The surface this nanobody covers is a mostly helical patch, bordered by a short stretch of loop, on a UPF0033 domain-containing protein from Gammaproteobacteria. Every structure and every gain or loss in binding described here is calculated, with no measurement to confirm it.

The target sequence, possibly one domain of the protein, is: MSHQTLDMSGHNCPMPILKTKQALTAMNAKDTIEVICTDKGSTKDFIAFCNQTGNALISHSDQDNHFIFHIEKS

The starting nanobody is: QVQLQESGGGLVQAGGSLRLSCAVSGSISSDATMDWYRQAPGKQRELVASLIDPSFTYYADSVKGRFTITRDNAKNTVYLQMNSLKPEDTAVYYCHADMLISKTTTETEEYWGQGTQVTVSS

This is the structural model for those sequences.
């Protein structure tokens, strides 16, 4: 089980999703990734992405100017 | 070596439909991200639709509900179905691919087509 962080601050939709998908493709089951975003649409996008692709959105924070998503590869 | 070739552009009246095709030659993974971009005269190139994952598709707000991106792996072709076309959809449309070089790296390669002109008259 491994963990990595992907900083997508300053990137707009859909670039954070695209880069997260690419990282997940290279990951093994049960590996985790933390994604940092500043785009206000990020929470909606990551919820939809994880639901539709079957990866687990373990947790997320939604604070001023910062959104952090903790995702586990299924 | 991967090459992308667009076709299906042309002149169409407002309210009409067109289907763009992007023929992919060479070996590209089925999980590659396939996109359509467009560039109108005097404007920056903008993302129109992205097939980020087989189960997750993105559309720009300006085309949502009117355009549909699909991929036919058997024909090695990506399509953009454009319905209810408006004059503001006039642009050169580009096919784009972004894929991982290998499973042991997160490096990617990008490929661009040469573009196809779409002109929507009022």
């Amino acid at each position: 089980m491994s963990h990595q962080t992907l900083d997508m601050s300053g990137h707009n939709c859909p670039m954070p999703i695209l880069k997260t998908k690419q990282a997940l493709t290279a990951m093994n089951a049960k590996d985790t990734i933390e994604v940092i975003c500043t785009d206000k649409g990020s929470t909606k996008d990551f919820i939809a992405f994880c639901n539709q692709t079957g990866n687990a959105l373990i947790s997320h924070s939604d604070q001023d100017n910062h959104f952090i998503f903790h995702i586990e590869k299924s | 070596q991967v090459q992308l070739q667009e076709s299906g552009g042309g002149l169409v009246q407002a309210g009409g439909s067109l289907r763009l095709s992007c023929a992919v030659s060479g070996s590209i993974s089925s999980d590659a991200t396939m996109d359509w971009y467009r560039q109108a005269p005097g404007k920056q190139r903008e993302l129109v639709a992205s097939l980020i994952d087989p189960s997750f598709t993105y559309y720009a707000d300006s085309v949502k509900g009117r355009f549909t991106i699909t991929r036919d792996n058997a024909k090695n072709t990506v399509y953009l179905q454009m319905n209810s076309l408006k004059p503001e959809d006039t642009a050169v449309y580009y096919c784009h691919a972004d894929m991982l070089i290998s499973k042991t790296t997160t490096e990617t390669e990008e490929y661009w087509g040469q573009g196809t002109q779409v002109t929507v008259s009022s």

Residues are numbered sequentially along each chain, not by an antibody scheme, and belong to the binder unless marked as the target's. Each design is built on and compared with the baseline, the best design up to that point.

What does F56→Y do in CDR2, where the phenylalanine rests against target I17, A48 and F49? Predicted binding is stronger, and this becomes the baseline. Tyrosine keeps those contacts and also reaches target Q52, so its hydroxyl probably suits the polar rim of this hydrophobic patch.

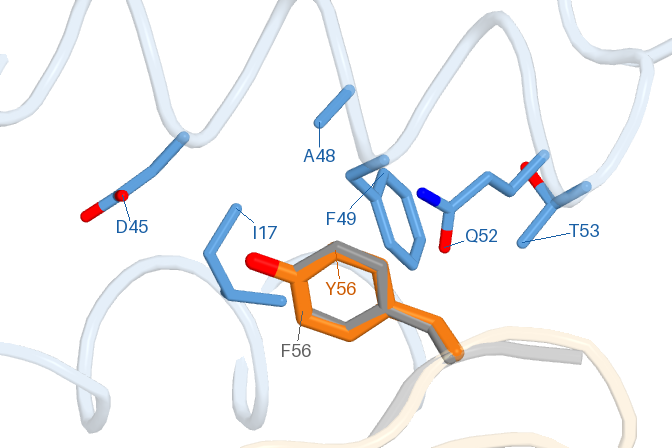
F56→Y near target I17, A48, F49 and Q52, with the old side chain gray, the new one orange and target residues blue. The close-ups each come from a single predicted structure, whose polar contacts are dashed; some don't hold up in repeat predictions, and the text doesn't count them.

How does D98→E fare in CDR3, where the aspartate hydrogen-bonds to target Q22? The mutation is predicted to improve binding and is carried forward. Glutamate retains the hydrogen bond and adds a salt bridge to target K19, plausibly thanks to its longer reach.

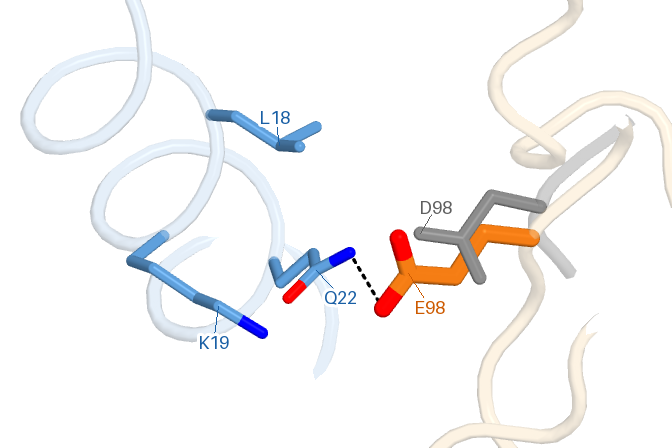
D98→E beside target K19 and Q22.

What follows from D53→S + L100→P + K103→P? In CDR2, D53 lies against target T53; in CDR3, L100 contacts target T25 and K103 grazes target A26. The calculation strongly disfavors the combination. S53 only brushes target T53, P100 loses hold of the target, and P103 stays marginal. T33 and S55 gain hydrogen bonds, but I52 leaves target P14. Lost packing or proline's backbone constraints could be responsible, and no single mutation can be blamed.

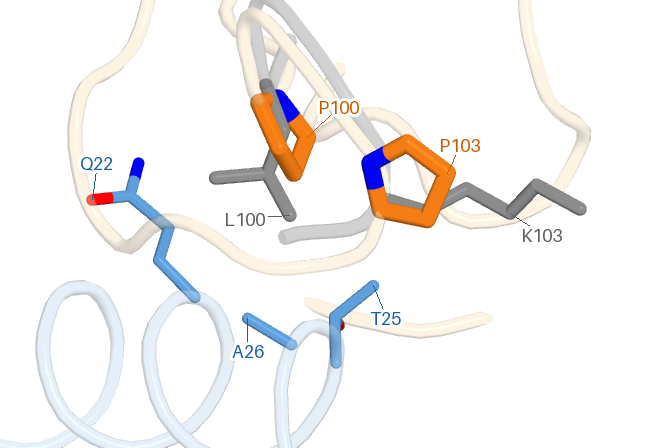
L100→P + K103→P with target Q22, T25 and A26.

What happens with D53→G, which removes the side chain lying against target T53? Predicted binding is much weaker. Glycine merely skims target K21, and T106 in CDR3 loses contact with target A23. Both the missing side chain and a floppier loop may contribute.

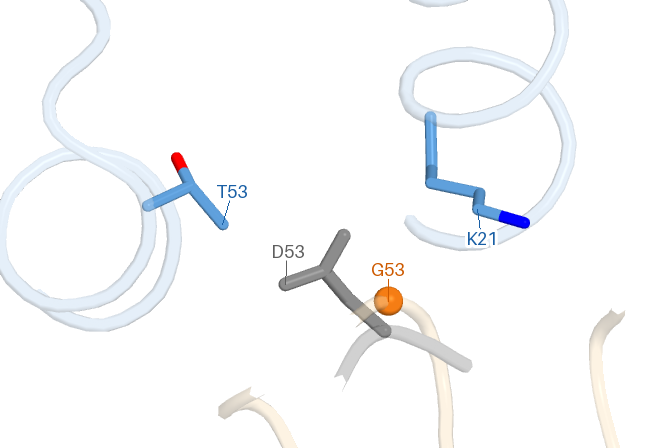
D53→G near target K21 and T53.

And D53→L, which offers target T53 a hydrophobic neighbor? This design ranks far worse, and the calculation cannot place it reliably on the target. Leucine branches like aspartate but is uncharged, suggesting that general shape is not enough here.

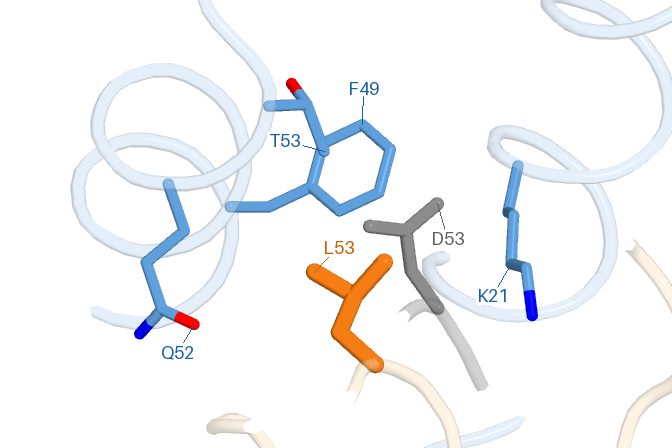
D53→L with target K21, F49, Q52 and T53.

What is the effect of S55→L in CDR2, where the serine touches target Q52 and T53? Predicted binding is essentially unchanged, so the baseline stays. Leucine meets the same residues, and the position seems to accept either a small polar or a larger nonpolar side chain.

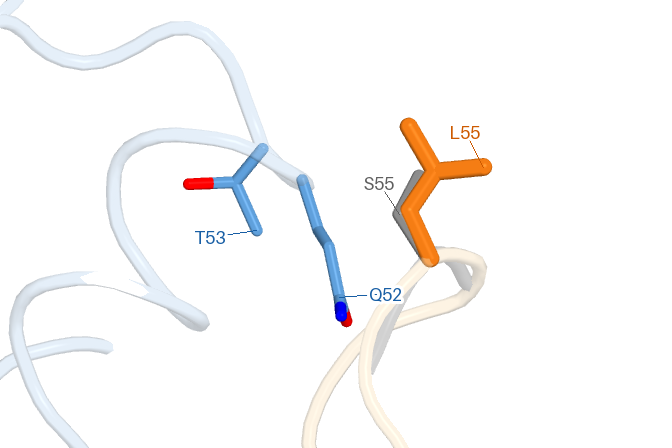
S55→L beside target Q52 and T53.

How does Y58→L affect the CDR2 site that covers target C13 and P14? The predicted effect is strongly negative, and no dependable bound structure emerges. Aromatic rings often stack well against proline, and leucine probably cannot supply that broad, flat face.

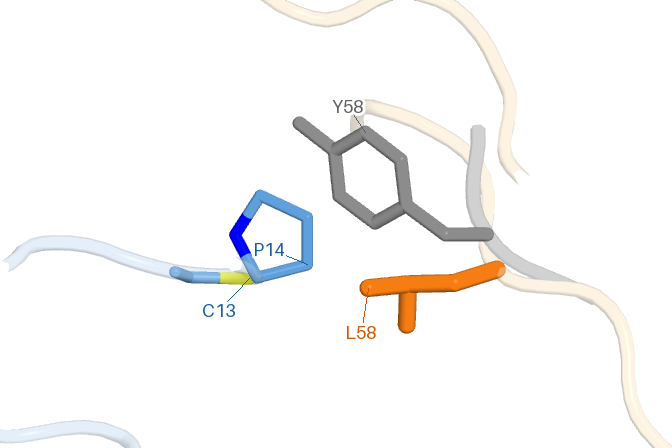
Y58→L next to target C13 and P14.

What about the reversal Y56→F, given that the tyrosine contacts target I17, A48, F49 and Q52? It ranks worse. The ring loses target Q52, and although S55 regains a hydrogen bond to that residue's backbone, this apparently does not compensate. The result agrees with the first design, so Y56 stays.

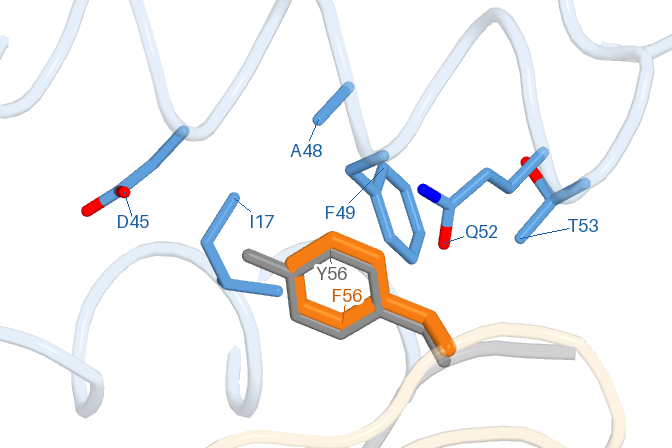
Y56→F among target I17, A48, F49 and Q52.

Where does S55→L + T57→A + M99→Q lead? S55 touches target Q52 and T53, while T57 in CDR2 and M99 in CDR3 have no lasting contact with the target. The calculation favors this design, and all three mutations enter the baseline.

L55 now contacts just target T53, and A57 and Q99 remain out of contact. L100 gains target Q22, while D31 leaves target T25 and E98 loses its salt bridge to target K19. These contacts do not explain the gain. Since S55→L alone was neutral, the other mutations or the combination may act indirectly, perhaps through loop shape.

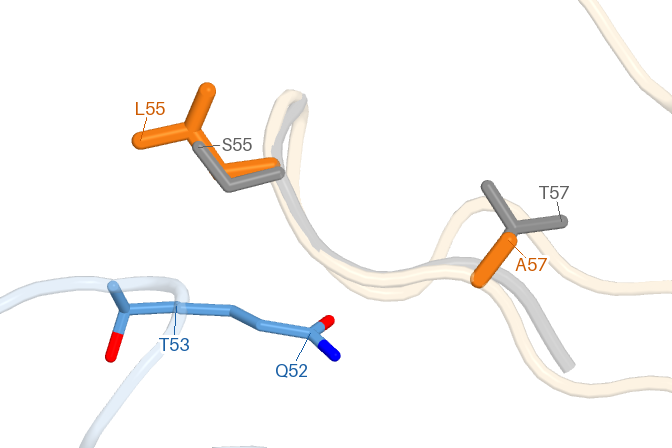
S55→L + T57→A near target Q52 and T53.

What comes of L100→V, where the leucine now lies across target Q22 and T25? The design ranks about level with the baseline and is not kept. Valine holds the same contacts, and K103 settles against target A26. A smaller aliphatic side chain appears sufficient.

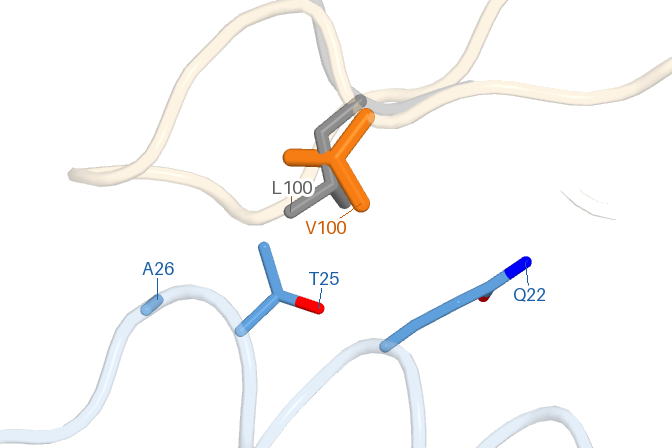
L100→V with target Q22, T25 and A26.

What does D53→P do, putting a rigid ring where aspartate meets target T53? It is predicted to impair binding severely. New contacts do form: P53 makes a backbone hydrogen bond and D31 a salt bridge to target K21, P54 meets target T53, and Y56 hydrogen-bonds to target D45. However, I52 loses its backbone hydrogen bond to target K21, L55 leaves target T53, and Y56 leaves target A48. Proline seems to rearrange CDR2 at a net cost.

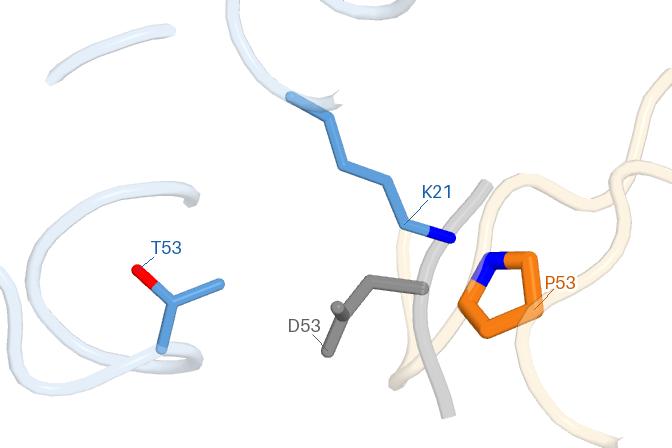
D53→P beside target K21 and T53.

How does I52→Y + Y56→W + T106→Q turn out? I52 in CDR2 nestles among target P14, I17, L18 and K21, with its backbone hydrogen bond to the last. Y56 covers target I17, A48 and F49, and T106 lightly brushes target Q22, A23 and A26. The design ranks far worse and yields no trustworthy binding geometry. The larger rings may crowd the interface, but the individual effects cannot be separated.

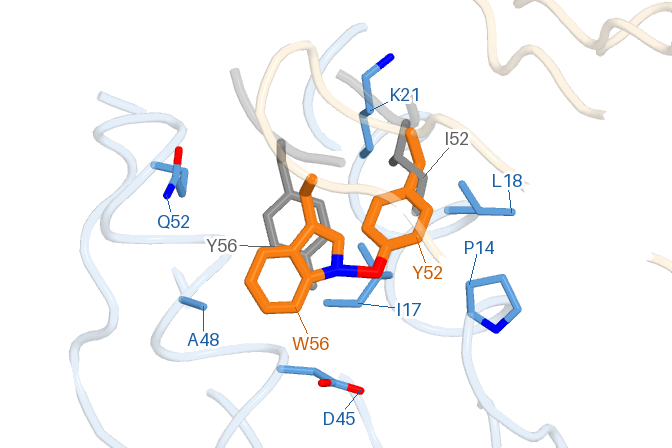
I52→Y + Y56→W with target P14, I17, L18, K21 and A48.

What of D53→N, which swaps the acid against target T53 for an amide of similar size? Predicted binding is far weaker. Asparagine makes only glancing contact with target K21, F49 and T53. This suggests that the charge matters, perhaps through attraction to target K21, although the baseline shows no salt bridge there.

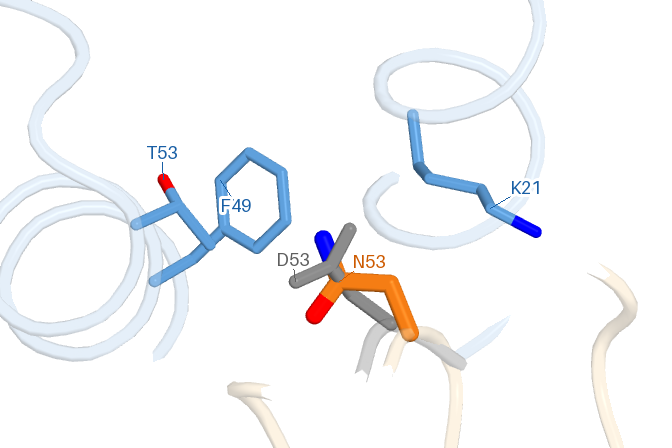
D53→N near target K21, F49 and T53.

What results from I52→V + L100→E + T105→E? I52 sits among target P14, I17, L18 and K21, L100 contacts target Q22 and T25, and T105 in CDR3 skims target A26. The combination is heavily disfavored by the calculation. V52 no longer reaches target P14, E100 only grazes target Q22, A23 and T25, and E105 just brushes target K19. K64 also comes close to the like-charged target K44. Thinner packing and repulsion are both plausible causes, and no mutation is isolated.

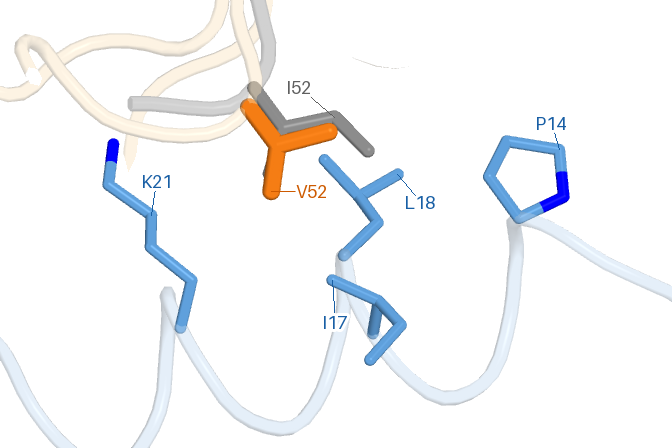
I52→V among target P14, I17, L18 and K21.

How does T33→L play out in CDR1, where the threonine leans on target L18? The predicted effect is large and negative. Leucine keeps target L18 and adds target Q22, D31 meets target T25, and D53 forms a salt bridge to target K21. Yet D31 and I52 both lose their backbone hydrogen bonds to that lysine, and I52 leaves target P14. The extra bulk probably shifts the binder out of its close fit.

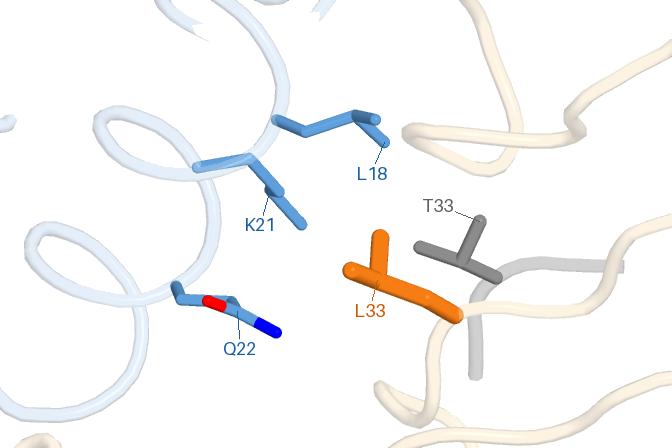
T33→L with target L18, K21 and Q22.

What does D53→E bring, lengthening the acid that touches target T53? Predicted binding is again much weaker. Glutamate contacts target K21 and T53, D31 meets target T25, and E98 recovers its salt bridge. Meanwhile I52, L55 and L100 lose target P14, T53 and Q22, respectively. Taken with the other substitutions, this suggests that the position needs both aspartate's charge and its short length.

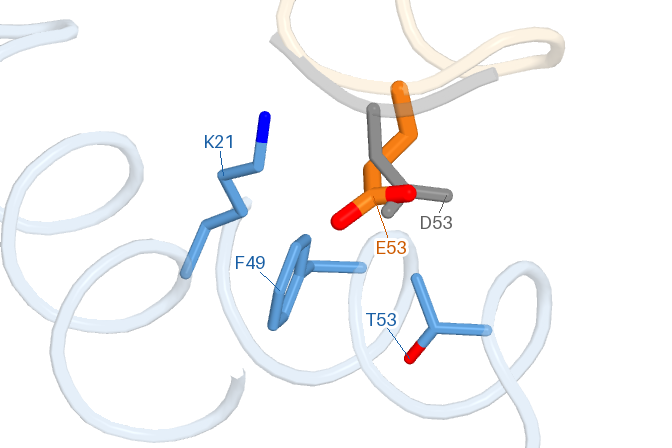
D53→E near target K21, F49 and T53.

What happens when I52→L puts an isomer among target P14, I17, L18 and K21? The design ranks far worse. Leucine retains the backbone hydrogen bond and the other contacts but no longer packs against target K21. That change looks small for so large an effect, though isoleucine's branch near the backbone may also help shape the loop.

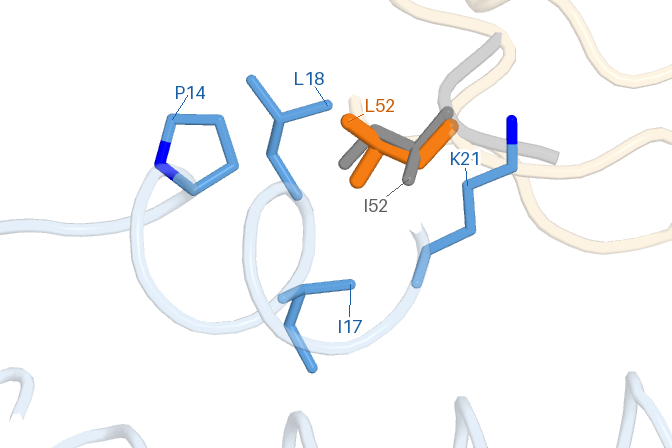
I52→L among target P14, I17, L18 and K21.

How does A32→Y fare in CDR1, where the alanine only skims target K21? It is predicted to impair binding. The tyrosine finds no lasting partner on the target. D53 gains a salt bridge to target K21 and D31 reaches target T25, but the backbone hydrogen bonds from D31 and I52 to that lysine disappear, and L55 leaves target T53. As with T33→L, bulk in CDR1 seems to disturb the arrangement around target K21.

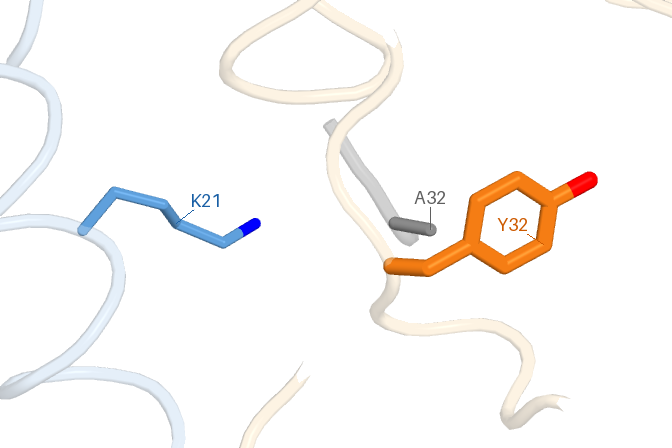
A32→Y beside target K21.

What is the result of Y56→G, which takes away the ring covering target I17, A48 and F49? The calculation strongly disfavors it and finds no reliable way to seat the binder. Glycine would leave this hydrophobic patch uncovered, probably removing a main anchor.

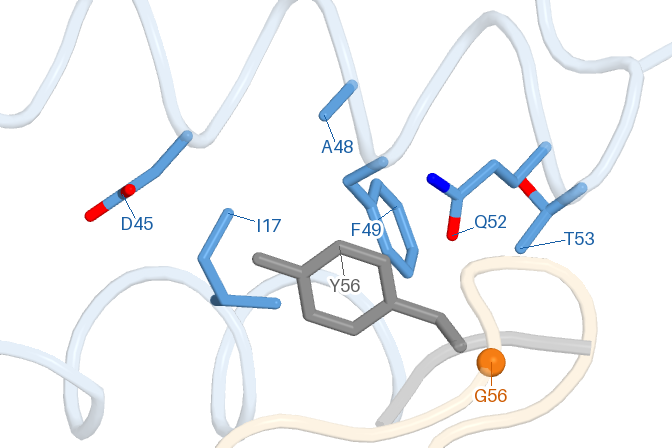
Y56→G laid onto the earlier design's pose, with target I17, A48, F49 and Q52.

The best design overall carries F56→Y + D98→E + S55→L + T57→A + M99→Q. It ranks far better than the start, and its interface is predicted with confidence.

Its sequence is: QVQLQESGGGLVQAGGSLRLSCAVSGSISSDATMDWYRQAPGKQRELVASLIDPLYAYYADSVKGRFTITRDNAKNTVYLQMNSLKPEDTAVYYCHAEQLISKTTTETEEYWGQGTQVTVSS

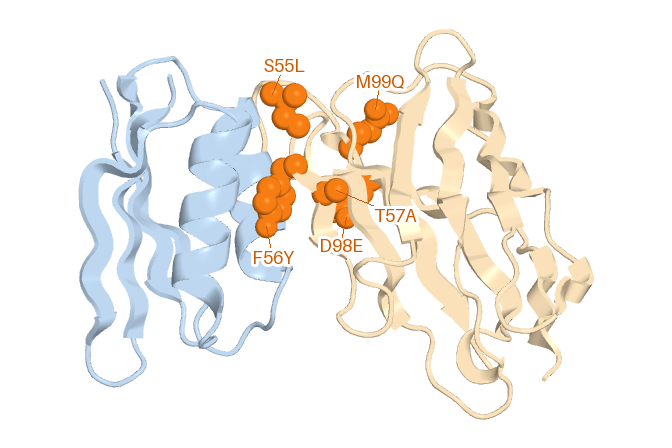
The whole final complex, with the target pale blue, the binder pale orange and the side chains that differ from the start as orange spheres.

For this target, the predictions favor a closely fitted CDR2: isoleucine at 52 among target P14, I17, L18 and K21, aspartate at 53 against target T53, tyrosine at 56 over target I17, A48 and F49, and an aromatic ring at 58 over target C13 and P14. Framework L47 also touches target P14 but is untested. In CDR3, they favor glutamate at 98 by target Q22 and accept leucine or valine at 100. Position 55 tolerates serine or leucine, while A57 and Q99 are supported only together with L55.

The predictions argue against replacing D53 or I52, even with close relatives, against removing the rings at 56 and 58, and against adding bulk at 32 or 33. They favor preserving the backbone hydrogen bonds from D31 and I52 to target K21, since every design that gives up either for a new salt bridge ranks worse.